# Refining a minibinder against a DUF1048 protein

The starting design is an 80-residue helical minibinder, and modelling finds no reliable way for it to sit on its target, a DUF1048 domain-containing protein from Lactobacillaceae. All structures and binding effects described here are computed, and none has been measured.

Target sequence: MKISWKKMREDKKWYRDYQAKEKELPETYQTAIKALDAYLMQFWGTDEFMNLLDDMLAIFQENASENVPINALVGDDPVAFADELLAQYQQATWMRKQQDKLRNAFKALKS

Starting binder: SSDEEFLRRQAERILFIVEAARGGMDPAKVVRILDRYDRILGIPPDSPETRRYLEAFARYHADPSPETLEALARVAEEIA

This is the structural model for those sequences.
């Protein structure tokens, strides 16, 4: 197994910067986004997943600045909210990555 | 259905922003927030409700006025 030390440092820096921005949110928003992070990280497949988390943070920051209650943004089911985000980034999920590997293996047989 | 639940949640989000707009939020900011909802959380599959929403939002975006805001609000209220 090859480990890219540079890649690991870049990912850790990105995550620290992301978390620093989360700490600027109001407390109810911080509680919500941390719970969502814990759930969403389970699906991380490729670096495009960073864009999902950045988009979630951006919508949280903007709604928080307008005093939208967190329940209005997230709704009555936080899993449904997370699934809405995941639907926009399905290609970045671990499951999609495995599906693509399978599809690509069969494309090689046709060529 | 999951599509109906998605549309209801989106309508509720829109209604909160419409209330801010009625209270004086800058129309450019209203458009940015609603556009971000659509781009980040997605637009539901084609339906009469989705078409009415997209039309009302497009009119508000082109001409932010009390009339176009209330048209957008009516569509969101019907969906929620």
């Amino acid at each position: 197994m090859k480990i890219s030390w540079k890649k690991m440092r870049e990912d850790k820096k990105w995550y620290r910067d992301y978390q620093a921005k989360e700490k600027e949110l109001p407390e109810t928003y911080q509680t919500a986004i941390k719970a969502l992070d814990a759930y969403l990280m389970q699906f991380w497949g490729t670096d495009e997943f960073m864009n999902l988390l950045d988009d979630m943070l951006a919508i949280f920051q903007e709604n928080a600045s307008e005093n939208v209650p967190i329940n209005a943004l997230v709704g009555d089911d936080p899993v449904a909210f997370a699934d809405e985000l995941l639907a926009q980034y399905q290609q970045a999920t671990w499951m999609r990555k495995q599906q693509d590997k399978l599809r690509n293996a069969f494309k090689a047989l046709k060529s | 259905s999951s599509d109906e639940e998605f549309l209801r949640r989106q309508a509720e989000r829109i209604l909160f922003i419409v209330e801010a707009a009625r209270g004086g939020m800058d129309p450019a900011k209203v458009v940015r927030i609603l556009d971000r909802y659509d781009r980040i959380l997605g637009i539901p599959p084609d339906s009469p409700e989705t078409r009415r929403y997209l039309e009302a939002f497009a009119r508000y975006h082109a001409d932010p006025s009390p009339e176009t805001l209330e048209a957008l609000a009516r569509v969101a209220e019907e969906i929620a």

Each round makes one or two replacements in the template, the best binder so far, and is judged against it.

## Round 1: Y37I

Y37I, in the binder's second helix, is predicted to impair binding. An aromatic ring gives way to a smaller, branched side chain, but neither version docks convincingly, so contacts cannot explain the result.

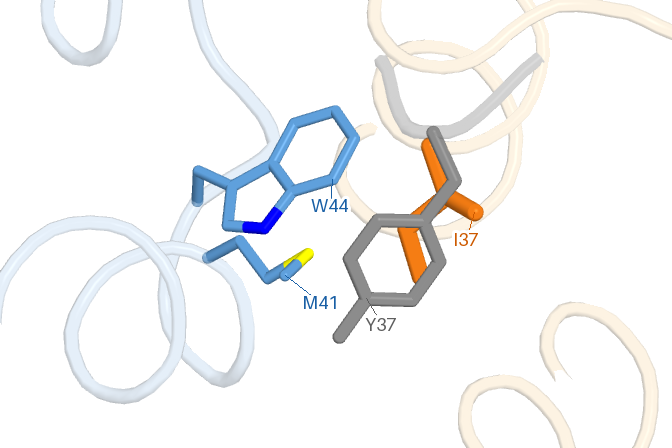
Y37I near target Met41 and Trp44, with the old binder overlaid on the new pose, the old side chain gray, the new one orange and target residues blue. Throughout, dashed lines are the polar contacts of just the one model drawn; the text counts only contacts that most of the models share.

## Round 2: Y60L

Y60L, in the third helix, is expected to give a weaker binder. Leucine is hydrophobic but lacks tyrosine's ring and hydroxyl, and the binder's placement stays uncertain.

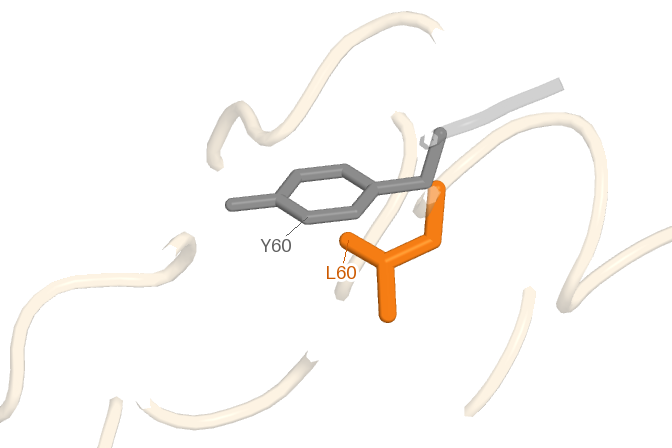
Y60L, with no target residue close enough to draw.

## Round 3: R9Y and M25E

Together, R9Y in the first helix and M25E in the following loop are predicted to be damaging. Both make the binder more negative, but with no dependable pose, neither can be singled out.

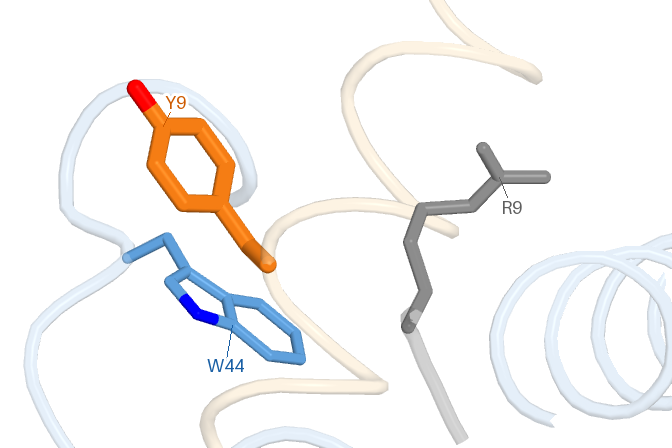
R9Y near target Trp44, with the old binder overlaid on the new pose.

## Round 4: F16L

F16L is predicted to impair binding. It swaps a first-helix ring for a fairly bulky aliphatic group, and the interface remains unresolved.

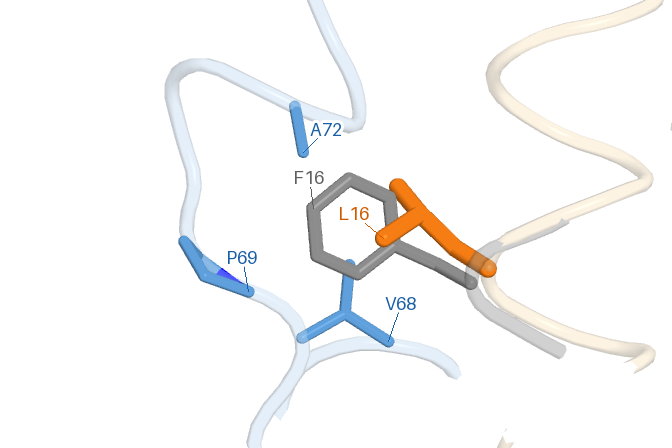
F16L beside target Val68, Pro69 and Ala72.

## Round 5: R8N

With R8N, a weaker binder is expected. The first helix loses a positive charge and gains a residue less suited to helices, though no trustworthy pose shows whether either matters.

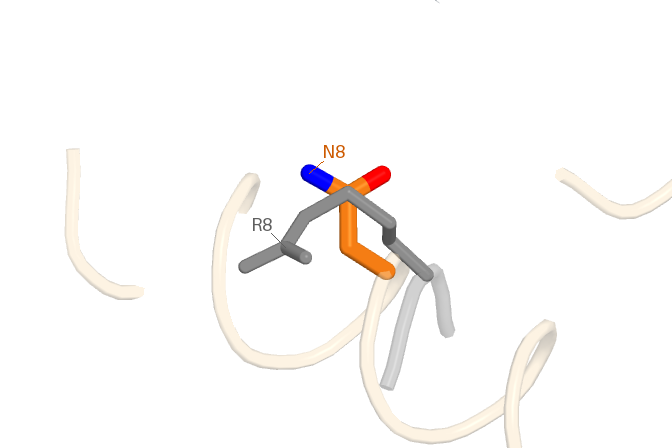
R8N, with the old binder overlaid on the new pose and no target residue close enough to draw.

## Round 6: I33K

I33K is predicted to be damaging. A charge replaces a hydrophobic side chain in the second helix, and the binder still finds no definite site.

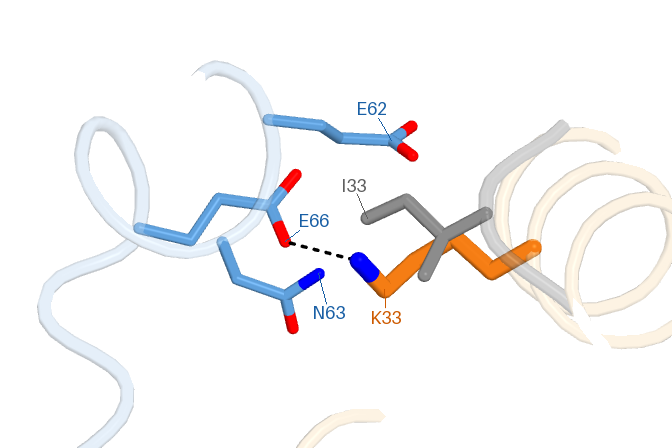
I33K beside target Glu62, Asn63 and Glu66.

## Round 7: I40N

I40N is predicted to impair binding. It makes the second helix more polar, but both models are too uncertain to supply a reason. The starting design remains the template.

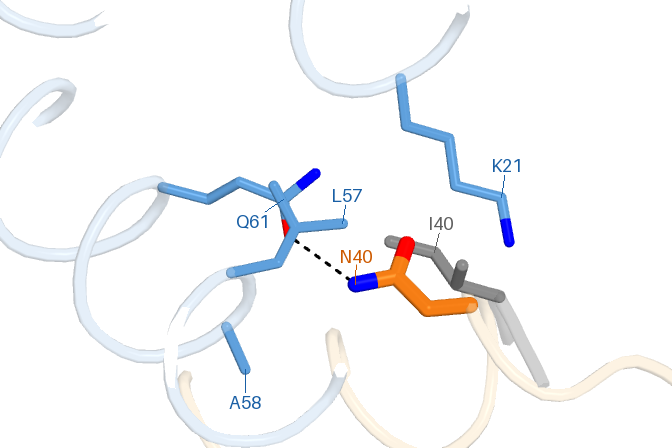
I40N near target Lys21, Leu57, Ala58 and Gln61, with the old binder overlaid on the new pose.

## Round 8: A20K

A20K, in the first helix, is predicted to improve binding, and the binder now takes a well-defined position. Lys20 hydrogen-bonds to the backbone of target Glu66, where a helix runs into a loop. Helix ends expose carbonyl oxygens, so a long side chain with a positive tip plausibly gains a hold that alanine cannot. This variant becomes the template.

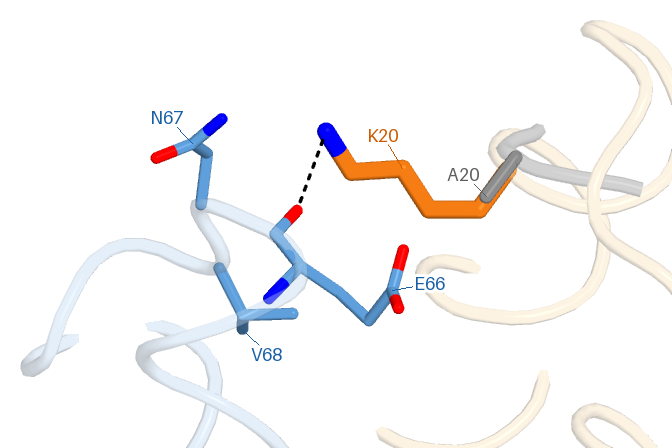
A20K beside target Glu66, Asn67 and Val68.

## Round 9: R13Y and R36V

Combining R13Y and R36V is predicted to be severely damaging. In the template, the binder's first-helix Arg13 hydrogen-bonds to the backbone of target Leu73 and forms a salt bridge with Glu84. Its second-helix Arg36 rests against target Ile59 and pairs with Glu62. Neither new residue can form a salt bridge, and the defined pose is lost, though the cost cannot be divided between them.

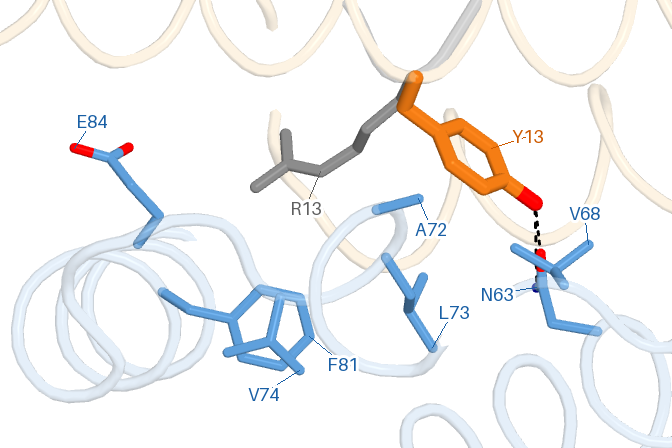
R13Y among target Asn63, Leu73, Phe81 and Glu84.

## Round 10: L41F

L41F is expected to yield a weaker binder. Leu41, in the binder's second helix, nestles against target Ile59, Phe81 and Leu85, whereas the phenylalanine variant no longer docks reliably. The larger, rigid ring probably fits this hydrophobic patch poorly.

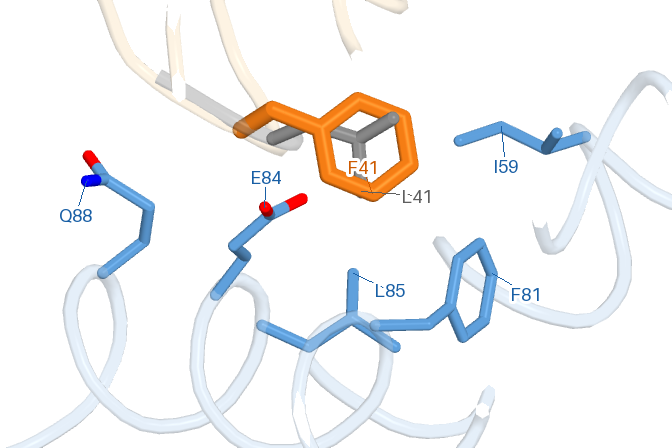
L41F against target Ile59, Phe81 and Leu85.

## Round 11: F16A

F16A is predicted to be highly advantageous. Binder Phe16 lies against target Val68, Pro69 and Ala72, while alanine only grazes Val68 and Ala72. Nearby, binder Arg13 now settles against target Leu73, and Lys20 meets Val68 and hydrogen-bonds to the Asn67 backbone. Binder Tyr37 loses its packing against target Asn63.

Removing bulk may let the first helix seat better. Leucine in round 4 may still have been too large, although that template also lacked Lys20. The new template carries A20K and F16A.

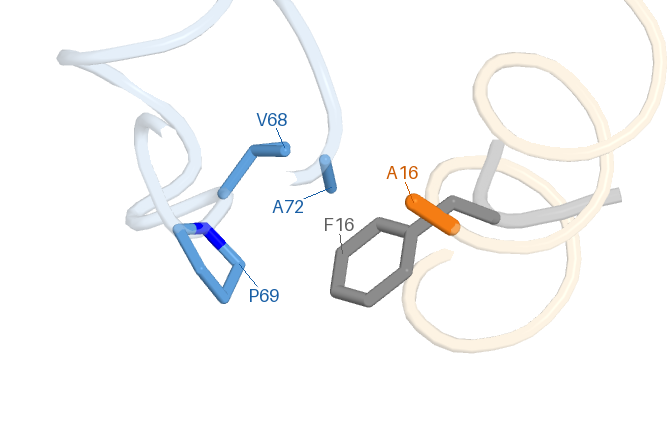
F16A facing target Val68, Pro69 and Ala72.

## Round 12: M25L

M25L is predicted to impair binding sharply. Met25, in a binder loop, leans on target Glu66, and with leucine the placement becomes uncertain. Methionine's unbranched reach may matter, but this contact hardly explains so large an effect.

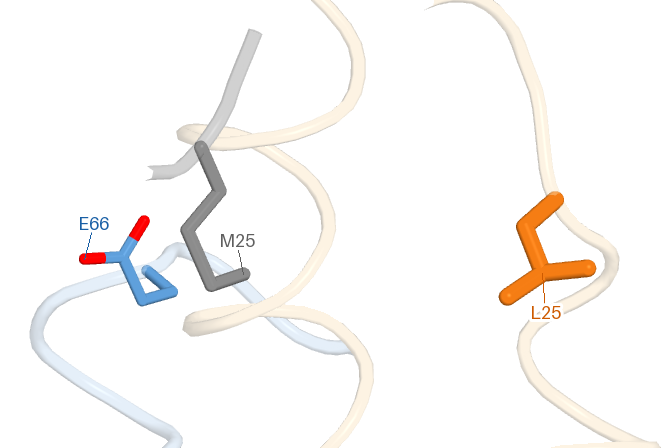
M25L near target Glu66, with the variant overlaid on the earlier pose.

## Round 13: R36F and L41E

A much weaker binder is expected from R36F with L41E. Phenylalanine cannot keep binder Arg36's salt bridge to target Glu62, and glutamate puts a charge where binder Leu41 meets target Phe81 and Leu85, close to acidic Glu84. Either could account for the disappearance of a clear pose.

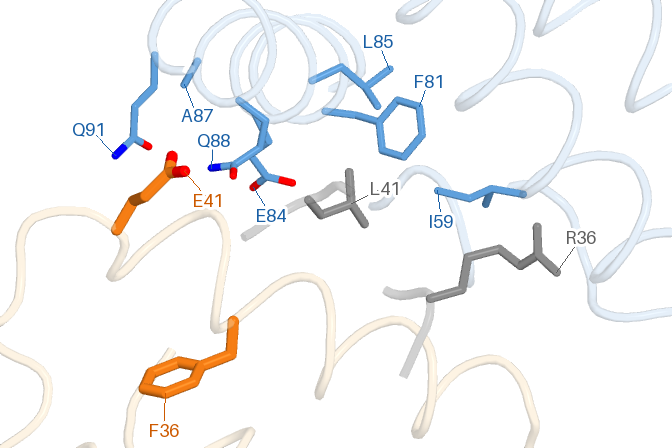
L41E and R36F near target Ile59, Phe81, Glu84 and Leu85, with the variant overlaid on the earlier pose.

## Round 14: I40P

I40P is predicted to be very damaging. Binder Ile40 sits against target Asp55 and Ile59, and the variant has no dependable binding mode. Proline lacks a backbone amide hydrogen and may distort the second helix. Like asparagine in round 7, it also gives up isoleucine's hydrophobic bulk.

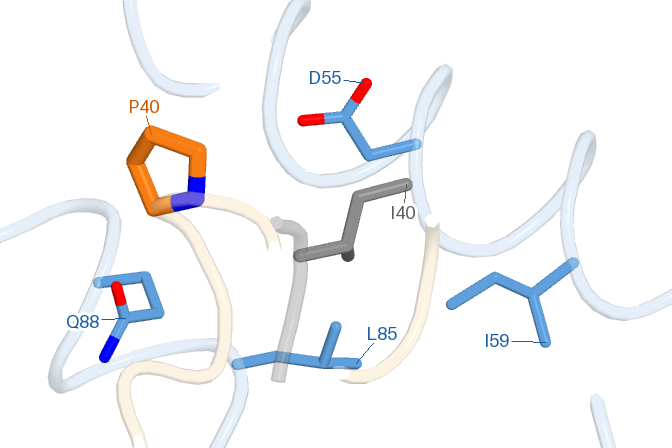
I40P near target Asp55 and Ile59, with the variant overlaid on the earlier pose.

## Round 15: F6K and R13F

F6K with R13F, both in the first helix, is predicted to improve binding. Lys6 keeps the contact that Phe6 makes with target Glu84 and adds a salt bridge. Phe13 gives up arginine's bridge to Glu84 and its hydrogen bond to the Leu73 backbone, but lies against target Asn63 and Leu73.

Elsewhere, binder Ile17 reaches target Val68 and binder Leu41 reaches Glu84. Binder Tyr37 loses a hydrogen bond to target Asn63, and binder Ile40 parts from Ile59.

Lysine appears to take over the charge pairing while the ring supplies packing, though neither replacement is tested alone. A ring can therefore be accommodated at position 13, so round 9 may reflect the loss of Arg36, an unpartnered Glu84 or tyrosine's hydroxyl. Both replacements join the template.

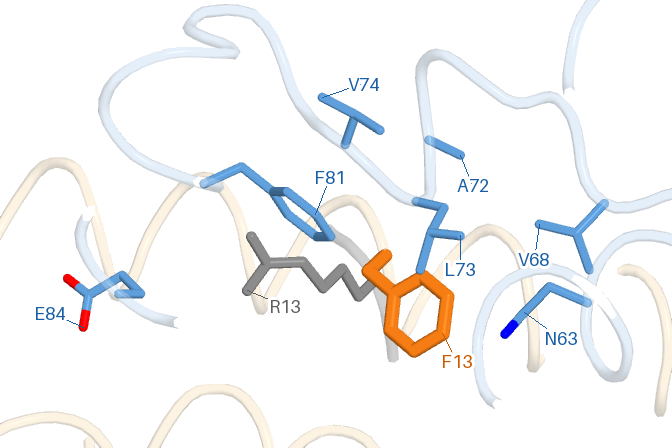
R13F among target Asn63, Leu73, Phe81 and Glu84.

## Round 16: K6A and Y60L

K6A plus Y60L is predicted to be damaging. Alanine loses Lys6's packing and salt bridge with target Glu84, while binder position 60 makes no lasting target contact with either side chain. Binder Arg9 gains target Val74, but binder Lys29 lets go of Glu62 and Ser65, and Leu41 of Glu84. The missing bridge is a plausible cause, yet Y60L alone is also unfavorable in round 2, so it may contribute. Neither is kept.

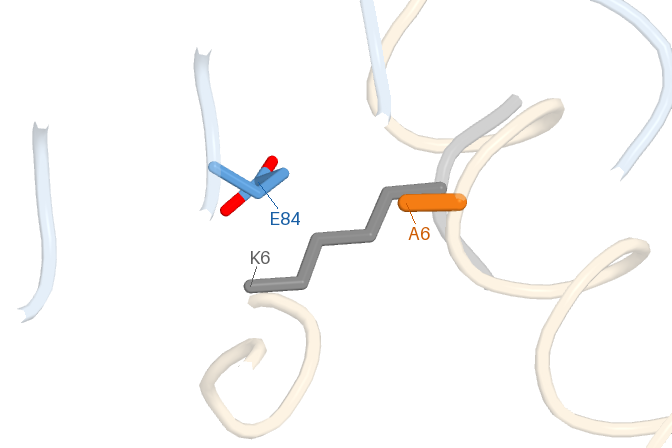
K6A beside target Glu84.

## The resulting design

The best design comes from round 15 and carries F6K, R13F, F16A and A20K. It is expected to be a much stronger binder than the start, and its interface is modelled with confidence.

Final binder: SSDEEKLRRQAEFILAIVEKARGGMDPAKVVRILDRYDRILGIPPDSPETRRYLEAFARYHADPSPETLEALARVAEEIA

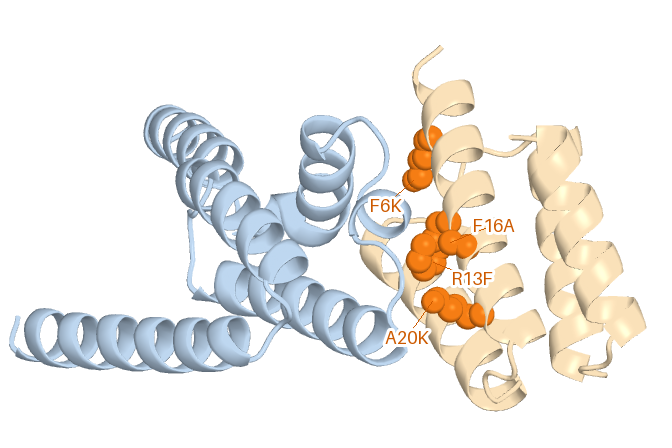
The whole complex, with the target pale blue, the binder pale orange and the changed side chains as orange spheres.

## What this target wants from a binder

The predictions favor positive side chains around an acidic site with hydrophobic patches. On the binder's first helix, Lys6 pairs with target Glu84, Arg8 pairs with Asp76, and Lys20 reaches the Asn67 backbone. On its second helix, Lys29 pairs with target Glu66, while Arg32 and Arg36 pair with Glu62. Binder Glu5 lies near target Asp76, a possible repulsion that remains untested.

For packing, the models favor binder Phe13 and Tyr37 against target Leu73, Ile17 against Val68, and Leu41 against Phe81 and Leu85. They also favor keeping binder Met25, Ile33 and Ile40, which rest on target Glu66, Glu62 and Asp55 respectively. Position 16 does best with a small side chain.

The predictions argue against bulk at binder position 16, leucine at 25, proline at 40 and a ring at 41. They also discourage removing the charge at 6 or 36, or adding one at 41, though that evidence comes only from paired replacements.